Antibody recognition of a bacterial PC4 domain protein

The target was a bacterial transcriptional coactivator p15 (PC4) C-terminal domain-containing protein.

Target sequence: MADIKFDIVKSFGVISEGKDGWKKEVNLVSWNGRKPKLDIREWDENHEKMSKGITLTASEVAELKKILAGLDEDSFEE

Starting antibody Fv, numbered sequentially along each chain: VH: QVQLVQSGAEVKKPGSSVKVSCKVSGGSINRHAINWVRQAPGQGLEWMGRIILVLNNVNYAQKFQGRVTITADESTSTAYMELSSLRSEDTAVYYCARMDSSTNGDIWGQGTMVTVSS VL: DIQMTQSPSSLSASVGDRVTITCQASQDIDDYLNWYQHKPGKAPNLLISDTSKLATGVPSRFSGSGSGTHFTFTISSLQPEDIATYYCQHSEIFDTVTFGQGTKLEIK

Predicted complex (target, then binder):
């Protein structure tokens, strides 16, 4: 039986770095050979291990962009 | 030849809990989605939830949210489904399965009959 | 959770007939739609994955088509061993999974 498979189709960037070479990345990922989705999760240095993350369709990304565009990071102070 | 072997039939009283086990024989549990599906008498198939152990990812059907807990133990290659606050309508055959659209086919456990009666 | 509605709920047909079952999703599920055969006393059996991909060992008389919210399952020439209940299922790796209510197929 096949393991869960992924293919990082495109890398968009790293949001933050953790310990031991782990990075929180934004990528376009194909899971099990399916249509790629935006994927936000932590990966180890060699992309062999991964954390729990979130996937977003193109339409969800469009809505998230609108929400983030209106976000004031100063609100994190409270 | 991977097999999913489930624990035996159970008879439970209303209000109690049941924990069904699903051992993966001849393969690893870590990198596969293990799903739980039930069928009550005269009813259709009903998905309860899924665990993907390597991703620490667990999803539950909305109907069972708050009553079902799905876990796994990599060292014993065993997944578990615990359903609490049992009612008579929870009487069903409970299956574990490796359901994945990328595979050549599913592998299902033999089923575990759970009967809830006073 | 996505709802899956099958039609018809039951169906009676003769050996050799073409059988068609439909499945409607409550929202766009792209092609993440599977078809299962379930016979009493046995585990469910995957026939078709991702709308149209036959599982290994499944006879070519079984087929599937559709996309988005409307899907069709077809048996081109019904055989006696095809007596079963058939289910559509929405399944994507990180989403919840939903079965349709099932279609009971009988032979006249």
């Amino acid at each position: 039986m096949a393991d869960i498979k992924f293919d990082i189709v495109k890398s968009f960037g790293v949001i933050s770095e953790g310990k031991d070479g782990w990075k929180k990345e934004v990528n376009l990922v194909s899971w099990n050979g399916r249509k790629p989705k935006l994927d936000i999760r932590e990966w180890d240095e060699n992309h062999e291990k991964m954390s729990k993350g979130i996937t977003l369709t193109a339409s969800e990304v469009a809505e998230l962009k609108k929400i983030l565009a209106g976000l004031d990071e100063d609100s994190f102070e409270e | 030849q991977v097999q999913l072997v489930q624990s035996g039939a159970e008879v439970k009283k209303p209000g109690s809990s049941v924990k069904v086990s699903c051992k993966v024989s001849g393969g690893s549990i870590n990198r596969h989605a293990i799903n739980w599906v039930r069928q009550a008498p005269g009813q259709g198939l009903e998905w309860m939830g899924r665990i993907i152990l390597v991703l620490n990812n667990v999803n539950y059907a909305q109907k069972f949210q708050g009553r079902v807990t799905i876990t796994a133990d990599e060292s014993t290659s065993t997944a578990y489904m615990e359903l609490s606050s049992l009612r008579s309508e929870d009487t069903a055959v409970y299956y574990c399965a490796r359901m994945d659209s990328s595979t050549n086919g599913d592998i299902w456990g033999q089923g575990t009959m759970v009967t809830v009666s006073s | 959770d996505i709802q899956m509605t099958q039609s018809p709920s039951s169906l009676s047909a003769s050996v050799g007939d073409r059988v068609t079952i439909t499945c409607q999703a409550s929202q766009d599920i792209d092609d993440y739609l599977n078809w299962y055969q379930h016979k009493p006393g046995k585990a469910p059996n995957l026939l078709i994955s991702d709308t149209s991909k036959l599982a290994t060992g499944v006879p070519s008389r079984f087929s599937g088509s559709g996309s988005g919210t409307h899907f069709t399952f077809t048996i081109s020439s019904l055989q006696p061993e095809d007596i079963a209940t058939y289910y559509c299922q929405h399944s994507e790796i990180f989403d919840t999974v939903t079965f349709g209510q099932g279609t009971k197929l009988e032979i006249k």

All structures and binding outcomes described here were computed predictions, not measurements.

1. The first mutant changed VH histidine 32 to serine, VH valine 54 to isoleucine, VH aspartate 100 to asparagine and VL tyrosine 32 to isoleucine. It was expected to make little difference and was set aside. Neither it nor the starting design could be placed reliably on the target.

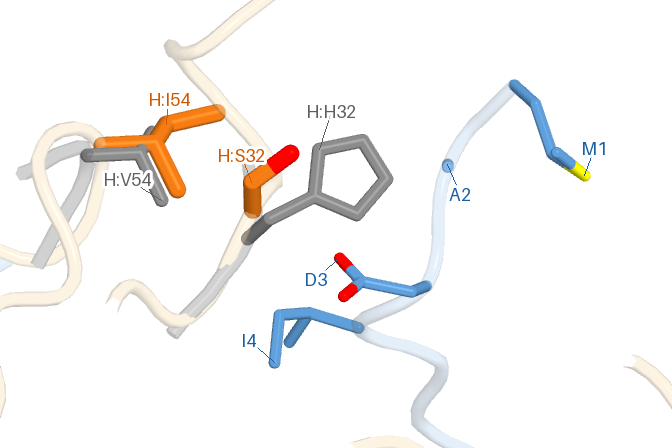
VH histidine 32 to serine and valine 54 to isoleucine are shown with old side chains gray, new ones orange, and target Met1, Ala2, Asp3 and Ile4 blue. Dashes in these pictures mark polar contacts in a single prediction; the text follows the consensus of the predictions, so the two can differ.

2. Changing VH asparagine 57 to threonine and VL isoleucine 93 to glycine was expected to hurt, so the starting design stayed. With the binding geometry still uncertain, no contact explained why.

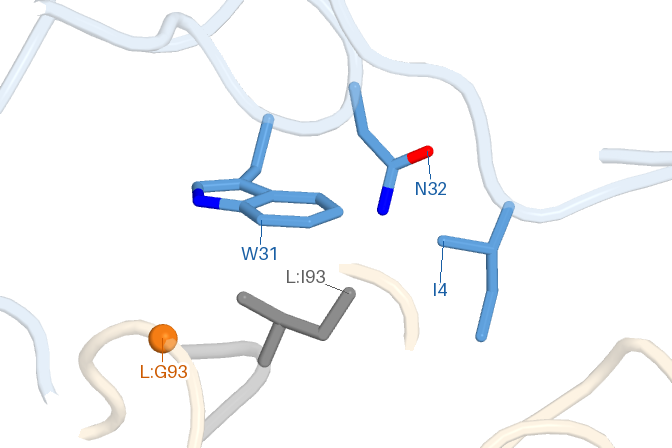
VL isoleucine 93 to glycine is shown with target Ile4, Trp31 and Asn32.

3. VH valine 54 to isoleucine with VH isoleucine 107 to tryptophan was expected neither to help nor to hurt. Again no dependable complex emerged, and neither replacement was kept.

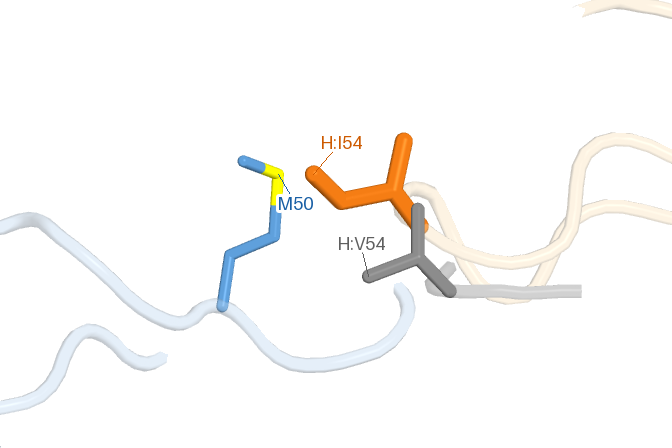
VH valine 54 to isoleucine appears beside target Met50.

4. VH histidine 32 to serine, VH leucine 55 to alanine and VL aspartate 30 to glutamate were together expected to help, and this mutant became the best design so far. A defined interface appeared: VH Ser32 in CDR-H1 grazed target Asp3 and Ile4, VH Ala55 in CDR-H2 rested against target Met50, and VL Glu30 in CDR-L1 formed a salt bridge with target Lys35. Smaller VH side chains may have eased the approach, or glutamate's longer reach may have mattered.

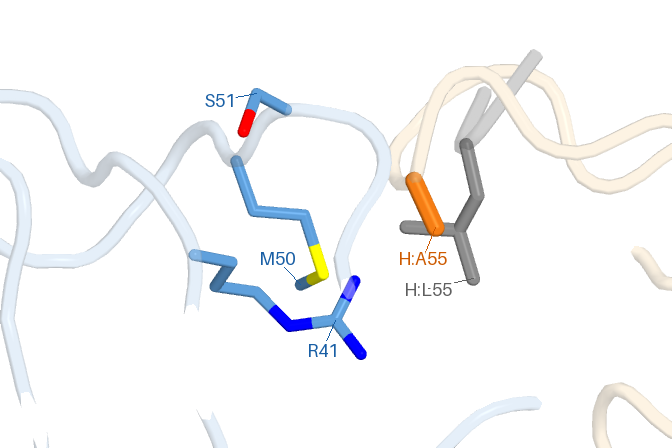
VH leucine 55 to alanine is shown with target Arg41, Met50 and Ser51.

5. Changing VL glutamate 92 to tyrosine and VL isoleucine 93 to arginine was expected to hurt badly. In CDR-L3, Glu92 had paired with target Lys37, while Ile93 had lain against target Ile4 and Trp31. Removing a salt bridge and putting charge on a hydrophobic patch plausibly explained why this rejected mutant lacked a reliable placement.

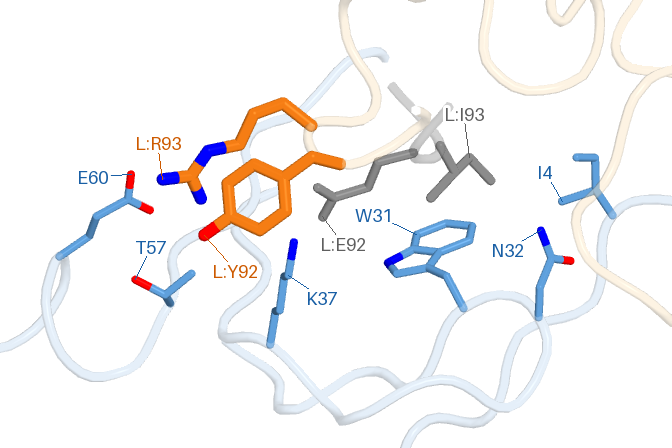
VL glutamate 92 to tyrosine and isoleucine 93 to arginine are overlaid on the earlier complex, near target Ile4, Trp31 and Lys37.

6. Four VH replacements, valine 54 to alanine, alanine 55 to leucine, arginine 98 to lysine and serine 102 to tryptophan, were expected to hurt and were dropped. VH Ala54 lost valine's faint contact with target Met50. Yet VH Leu55 reached target Trp31, VH Lys98 engaged target Met1 and Ala2, and VH Trp102 covered target Ala2, Lys5 and Asn32. These gains left the decline largely unexplained.

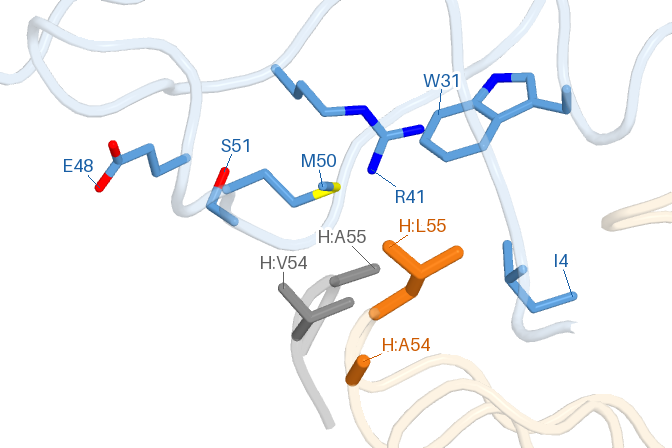
VH valine 54 to alanine and alanine 55 to leucine appear with target Trp31 and Met50.

7. A mutant combining VH alanine 55 to tyrosine, VH methionine 99 to arginine and VL glutamate 92 to tyrosine was expected to hurt and was discarded. Its placement was uncertain. Tyrosine may have crowded target Met50 where VH Ala55 had fitted, and VL Tyr92 offered no charge to target Lys37.

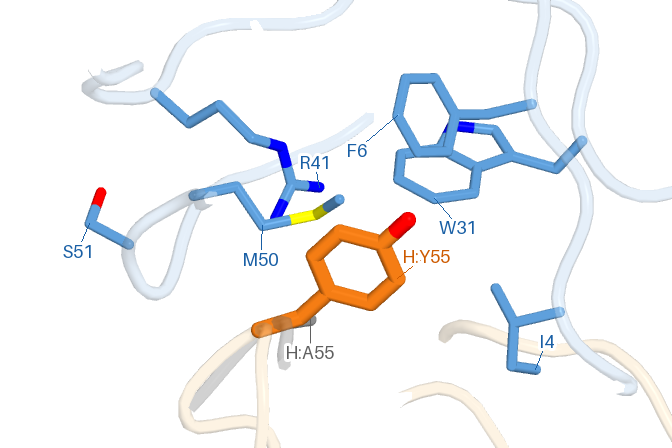
VH alanine 55 to tyrosine is overlaid on the earlier complex, near target Trp31, Arg41 and Met50.

8. VH arginine 31 to lysine, VH alanine 33 to glycine and VL tyrosine 32 to isoleucine were expected to hurt and were not adopted. VH Lys31 preserved a backbone hydrogen bond with target Ile4, and VL Ile32 still met target Arg34, but the salt bridge from VL Glu30 to target Lys35 disappeared. An aromatic ring may have suited arginine's flat, charged end better than isoleucine did.

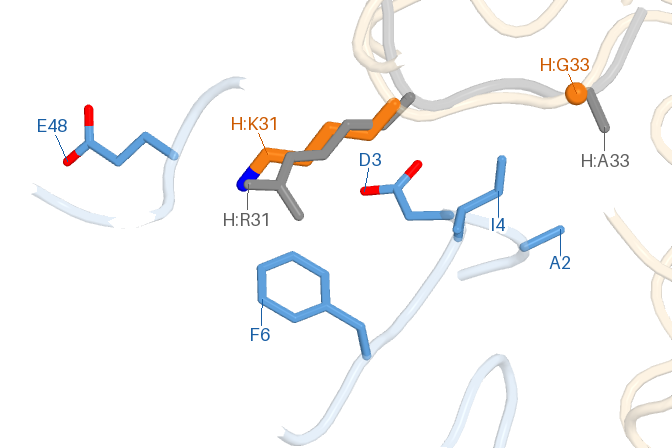
VH arginine 31 to lysine and alanine 33 to glycine are shown with target Asp3, Ile4 and Phe6.

9. Changing VH valine 54 to leucine and VH threonine 103 to aspartate was expected to help greatly, making this the best design so far. Where valine had only brushed target Met50, VH Leu54 nestled against both Met50 and Phe6. VH residue 103 made no consistent contact before or after, so better hydrophobic packing was the likelier cause, although the replacements were not separated.

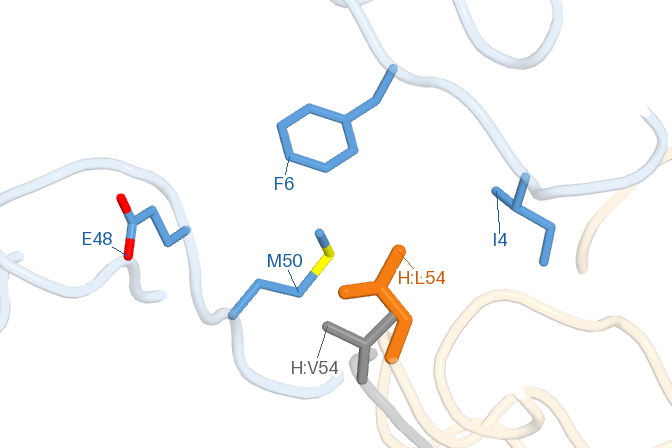
VH valine 54 to leucine appears with target Ile4, Phe6 and Met50.

10. VH alanine 55 to aspartate with VL tyrosine 32 to aspartate was expected to hurt severely and was rejected. The aspartates formed salt bridges with target Arg41 and Arg34, respectively, while VH Asn56 lost its hydrogen bond to the backbone of target Met50. Stripping water from the carboxylates and giving up the aromatic ring may have cost more than the ion pairs returned.

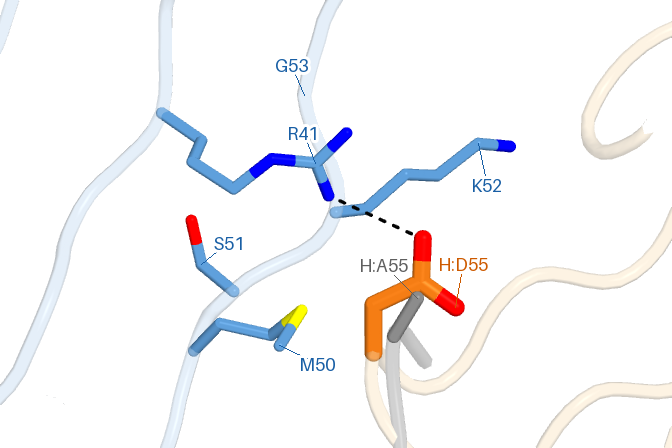
VH alanine 55 to aspartate is shown with target Arg41, Met50 and Lys52.

11. Together, VH serine 102 to asparagine, VL isoleucine 93 to arginine and VL phenylalanine 94 to tryptophan were expected to hurt greatly, and none was kept. VH Ser102 had touched target Asn32, and the two VL residues had covered target Ile4, Trp31 and Thr55. The complex became uncertain, as in mutant 5, again suggesting that arginine suited this patch poorly.

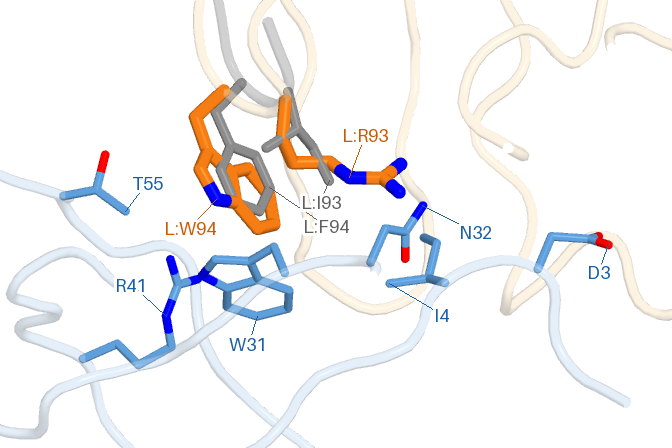
VL isoleucine 93 to arginine and phenylalanine 94 to tryptophan appear with target Ile4, Trp31 and Thr55.

12. The next mutant changed VH arginine 31 to lysine, VH alanine 33 to glycine, VH asparagine 56 to arginine and VL isoleucine 93 to leucine. It was expected to help and became the best design so far. VH Arg56 kept asparagine's contacts with target Met50 and Lys52 and added Ser51, while VL Leu93 stayed against target Ile4 and Trp31. In CDR-H3, Asp100 gained contact with target Ile4 and Ser102 bonded to the backbone of target Asp3, although VH Ala55 left target Met50. The replacements at VH 31 and 33 had also appeared in mutant 8, so their companions or the changed background probably made the difference.

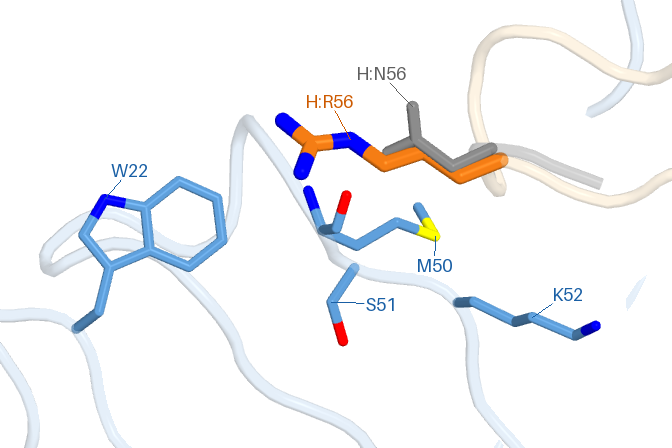
VH asparagine 56 to arginine is shown with target Met50, Ser51 and Lys52.

13. Changing VH aspartate 100 to asparagine, VH asparagine 104 to threonine and VL tyrosine 32 to isoleucine was expected to hurt, and the mutant was dropped. VH residue 100 exchanged target Ile4 and Asn32 for Met1 and Ala2, and VH Ser102 lost its hold on target Asp3, Lys5 and Asn32. Extra contact with the target's N-terminal tip apparently did not compensate.

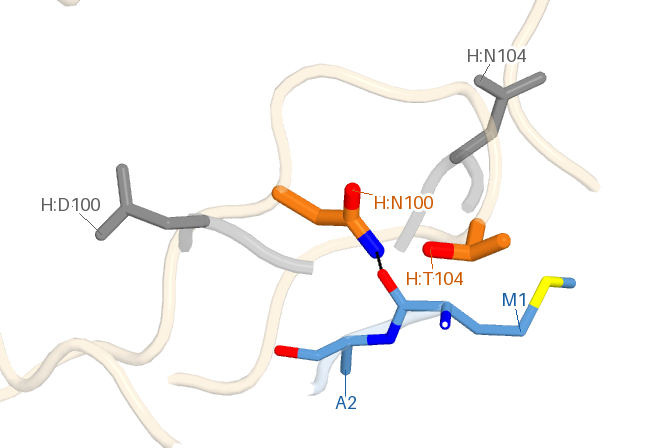
VH aspartate 100 to asparagine and asparagine 104 to threonine appear near target Met1 and Ala2, with the earlier binder overlaid on the new complex.

14. VH arginine 56 to proline and VH arginine 98 to tyrosine were expected to hurt and were not retained. Proline, which cannot donate a hydrogen bond, lost the one to the backbone of target Met50. VH Arg98 had touched target Met1, bonded to the backbone of Ala2 and paired with Asp3, whereas tyrosine made no lasting contact. Either loss could have been responsible.

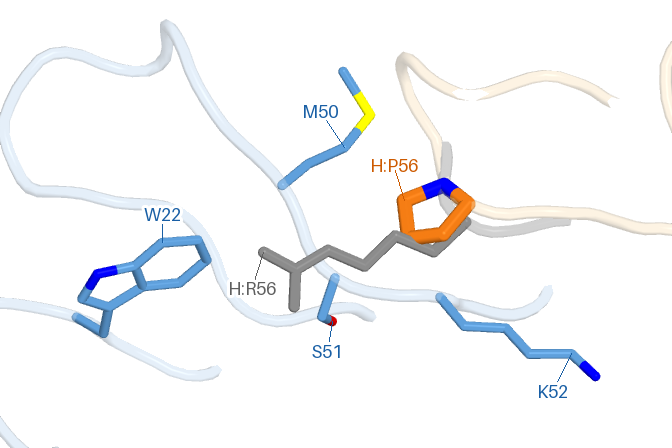
VH arginine 56 to proline appears beside target Met50, Ser51 and Lys52.

15. A combination of VH arginine 56 to alanine, VH aspartate 100 to tyrosine, VL aspartate 31 to tyrosine and VL phenylalanine 94 to serine was expected to hurt badly and was discarded. It could not be placed reliably, perhaps because several supports went at once, including the salt bridge from VL Asp31 to target Arg34 and the packing of VL Phe94 against target Trp31.

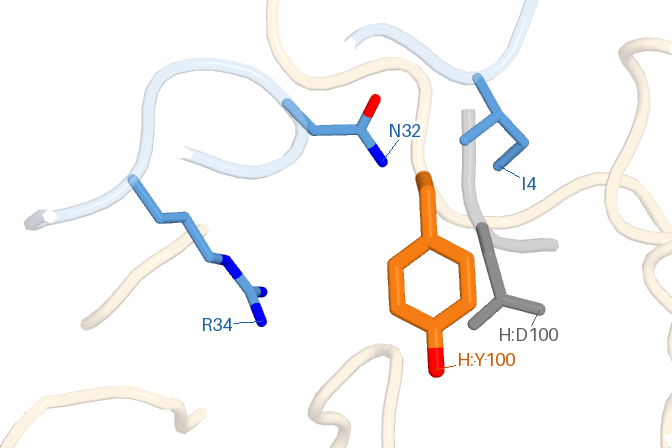
VH aspartate 100 to tyrosine is shown with target Ile4, Asn32 and Arg34.

16. VH valine 58 to threonine with VL valine 97 to alanine was expected to leave binding about the same, and neither replacement was kept. Fittingly, neither position engaged the target consistently before or after.

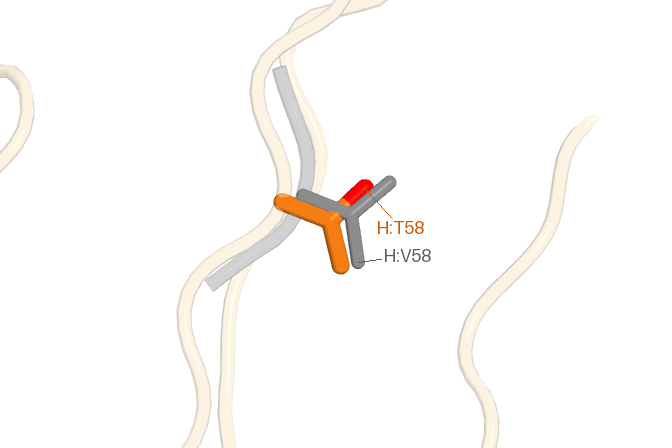
VH valine 58 to threonine is shown with no target residue close enough to draw.

The best design overall was mutant 12, which also carried the replacements of mutants 4 and 9. Its interface was modelled with confidence, and it was predicted to bind far better than the starting design.

Final sequence: VH: QVQLVQSGAEVKKPGSSVKVSCKVSGGSINKSGINWVRQAPGQGLEWMGRIILLARNVNYAQKFQGRVTITADESTSTAYMELSSLRSEDTAVYYCARMDSSDNGDIWGQGTMVTVSS VL: DIQMTQSPSSLSASVGDRVTITCQASQDIEDYLNWYQHKPGKAPNLLISDTSKLATGVPSRFSGSGSGTHFTFTISSLQPEDIATYYCQHSELFDTVTFGQGTKLEIK

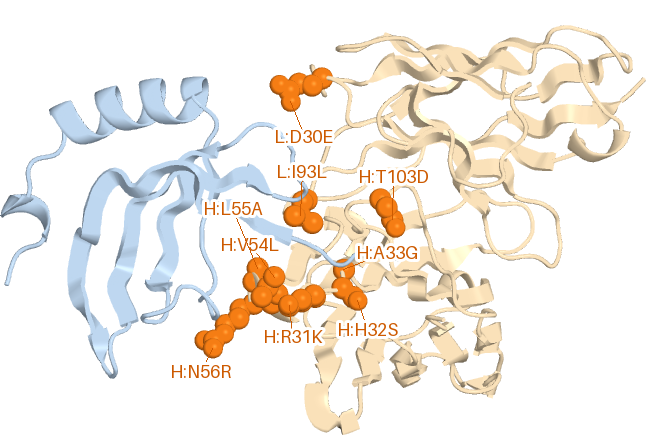
The final complex is shown with the target pale blue, the binder pale orange and side chains that differ from the start as orange spheres.

The predictions favored hydrophobic side chains at two patches: leucine at VH 54 against target Phe6 and Met50, and leucine or isoleucine at VL 93, beside VL Phe94, at target Ile4 and Trp31. Around these they favored hydrogen bonds to the target's backbone, from VH Lys31, Arg98, Ser102 and Asp103 along the N-terminal segment and from VH Arg56 at Met50, with VH Asp100 against target Ile4 and Asn32. Complementary charges completed the interface: VH Arg98 with target Asp3, VL Glu92 with target Lys37, and VL Asp31 and Asp50 with target Arg34, which also lay against VL Tyr32.

Mutants were disfavored when they put bulk or charge at VH 55 or arginine at VL 93, or, once an interface had formed, removed VL Glu92 or Tyr32. Because replacements came in groups, these preferences remained inferences. Added contacts, even salt bridges, did not ensure better predicted binding.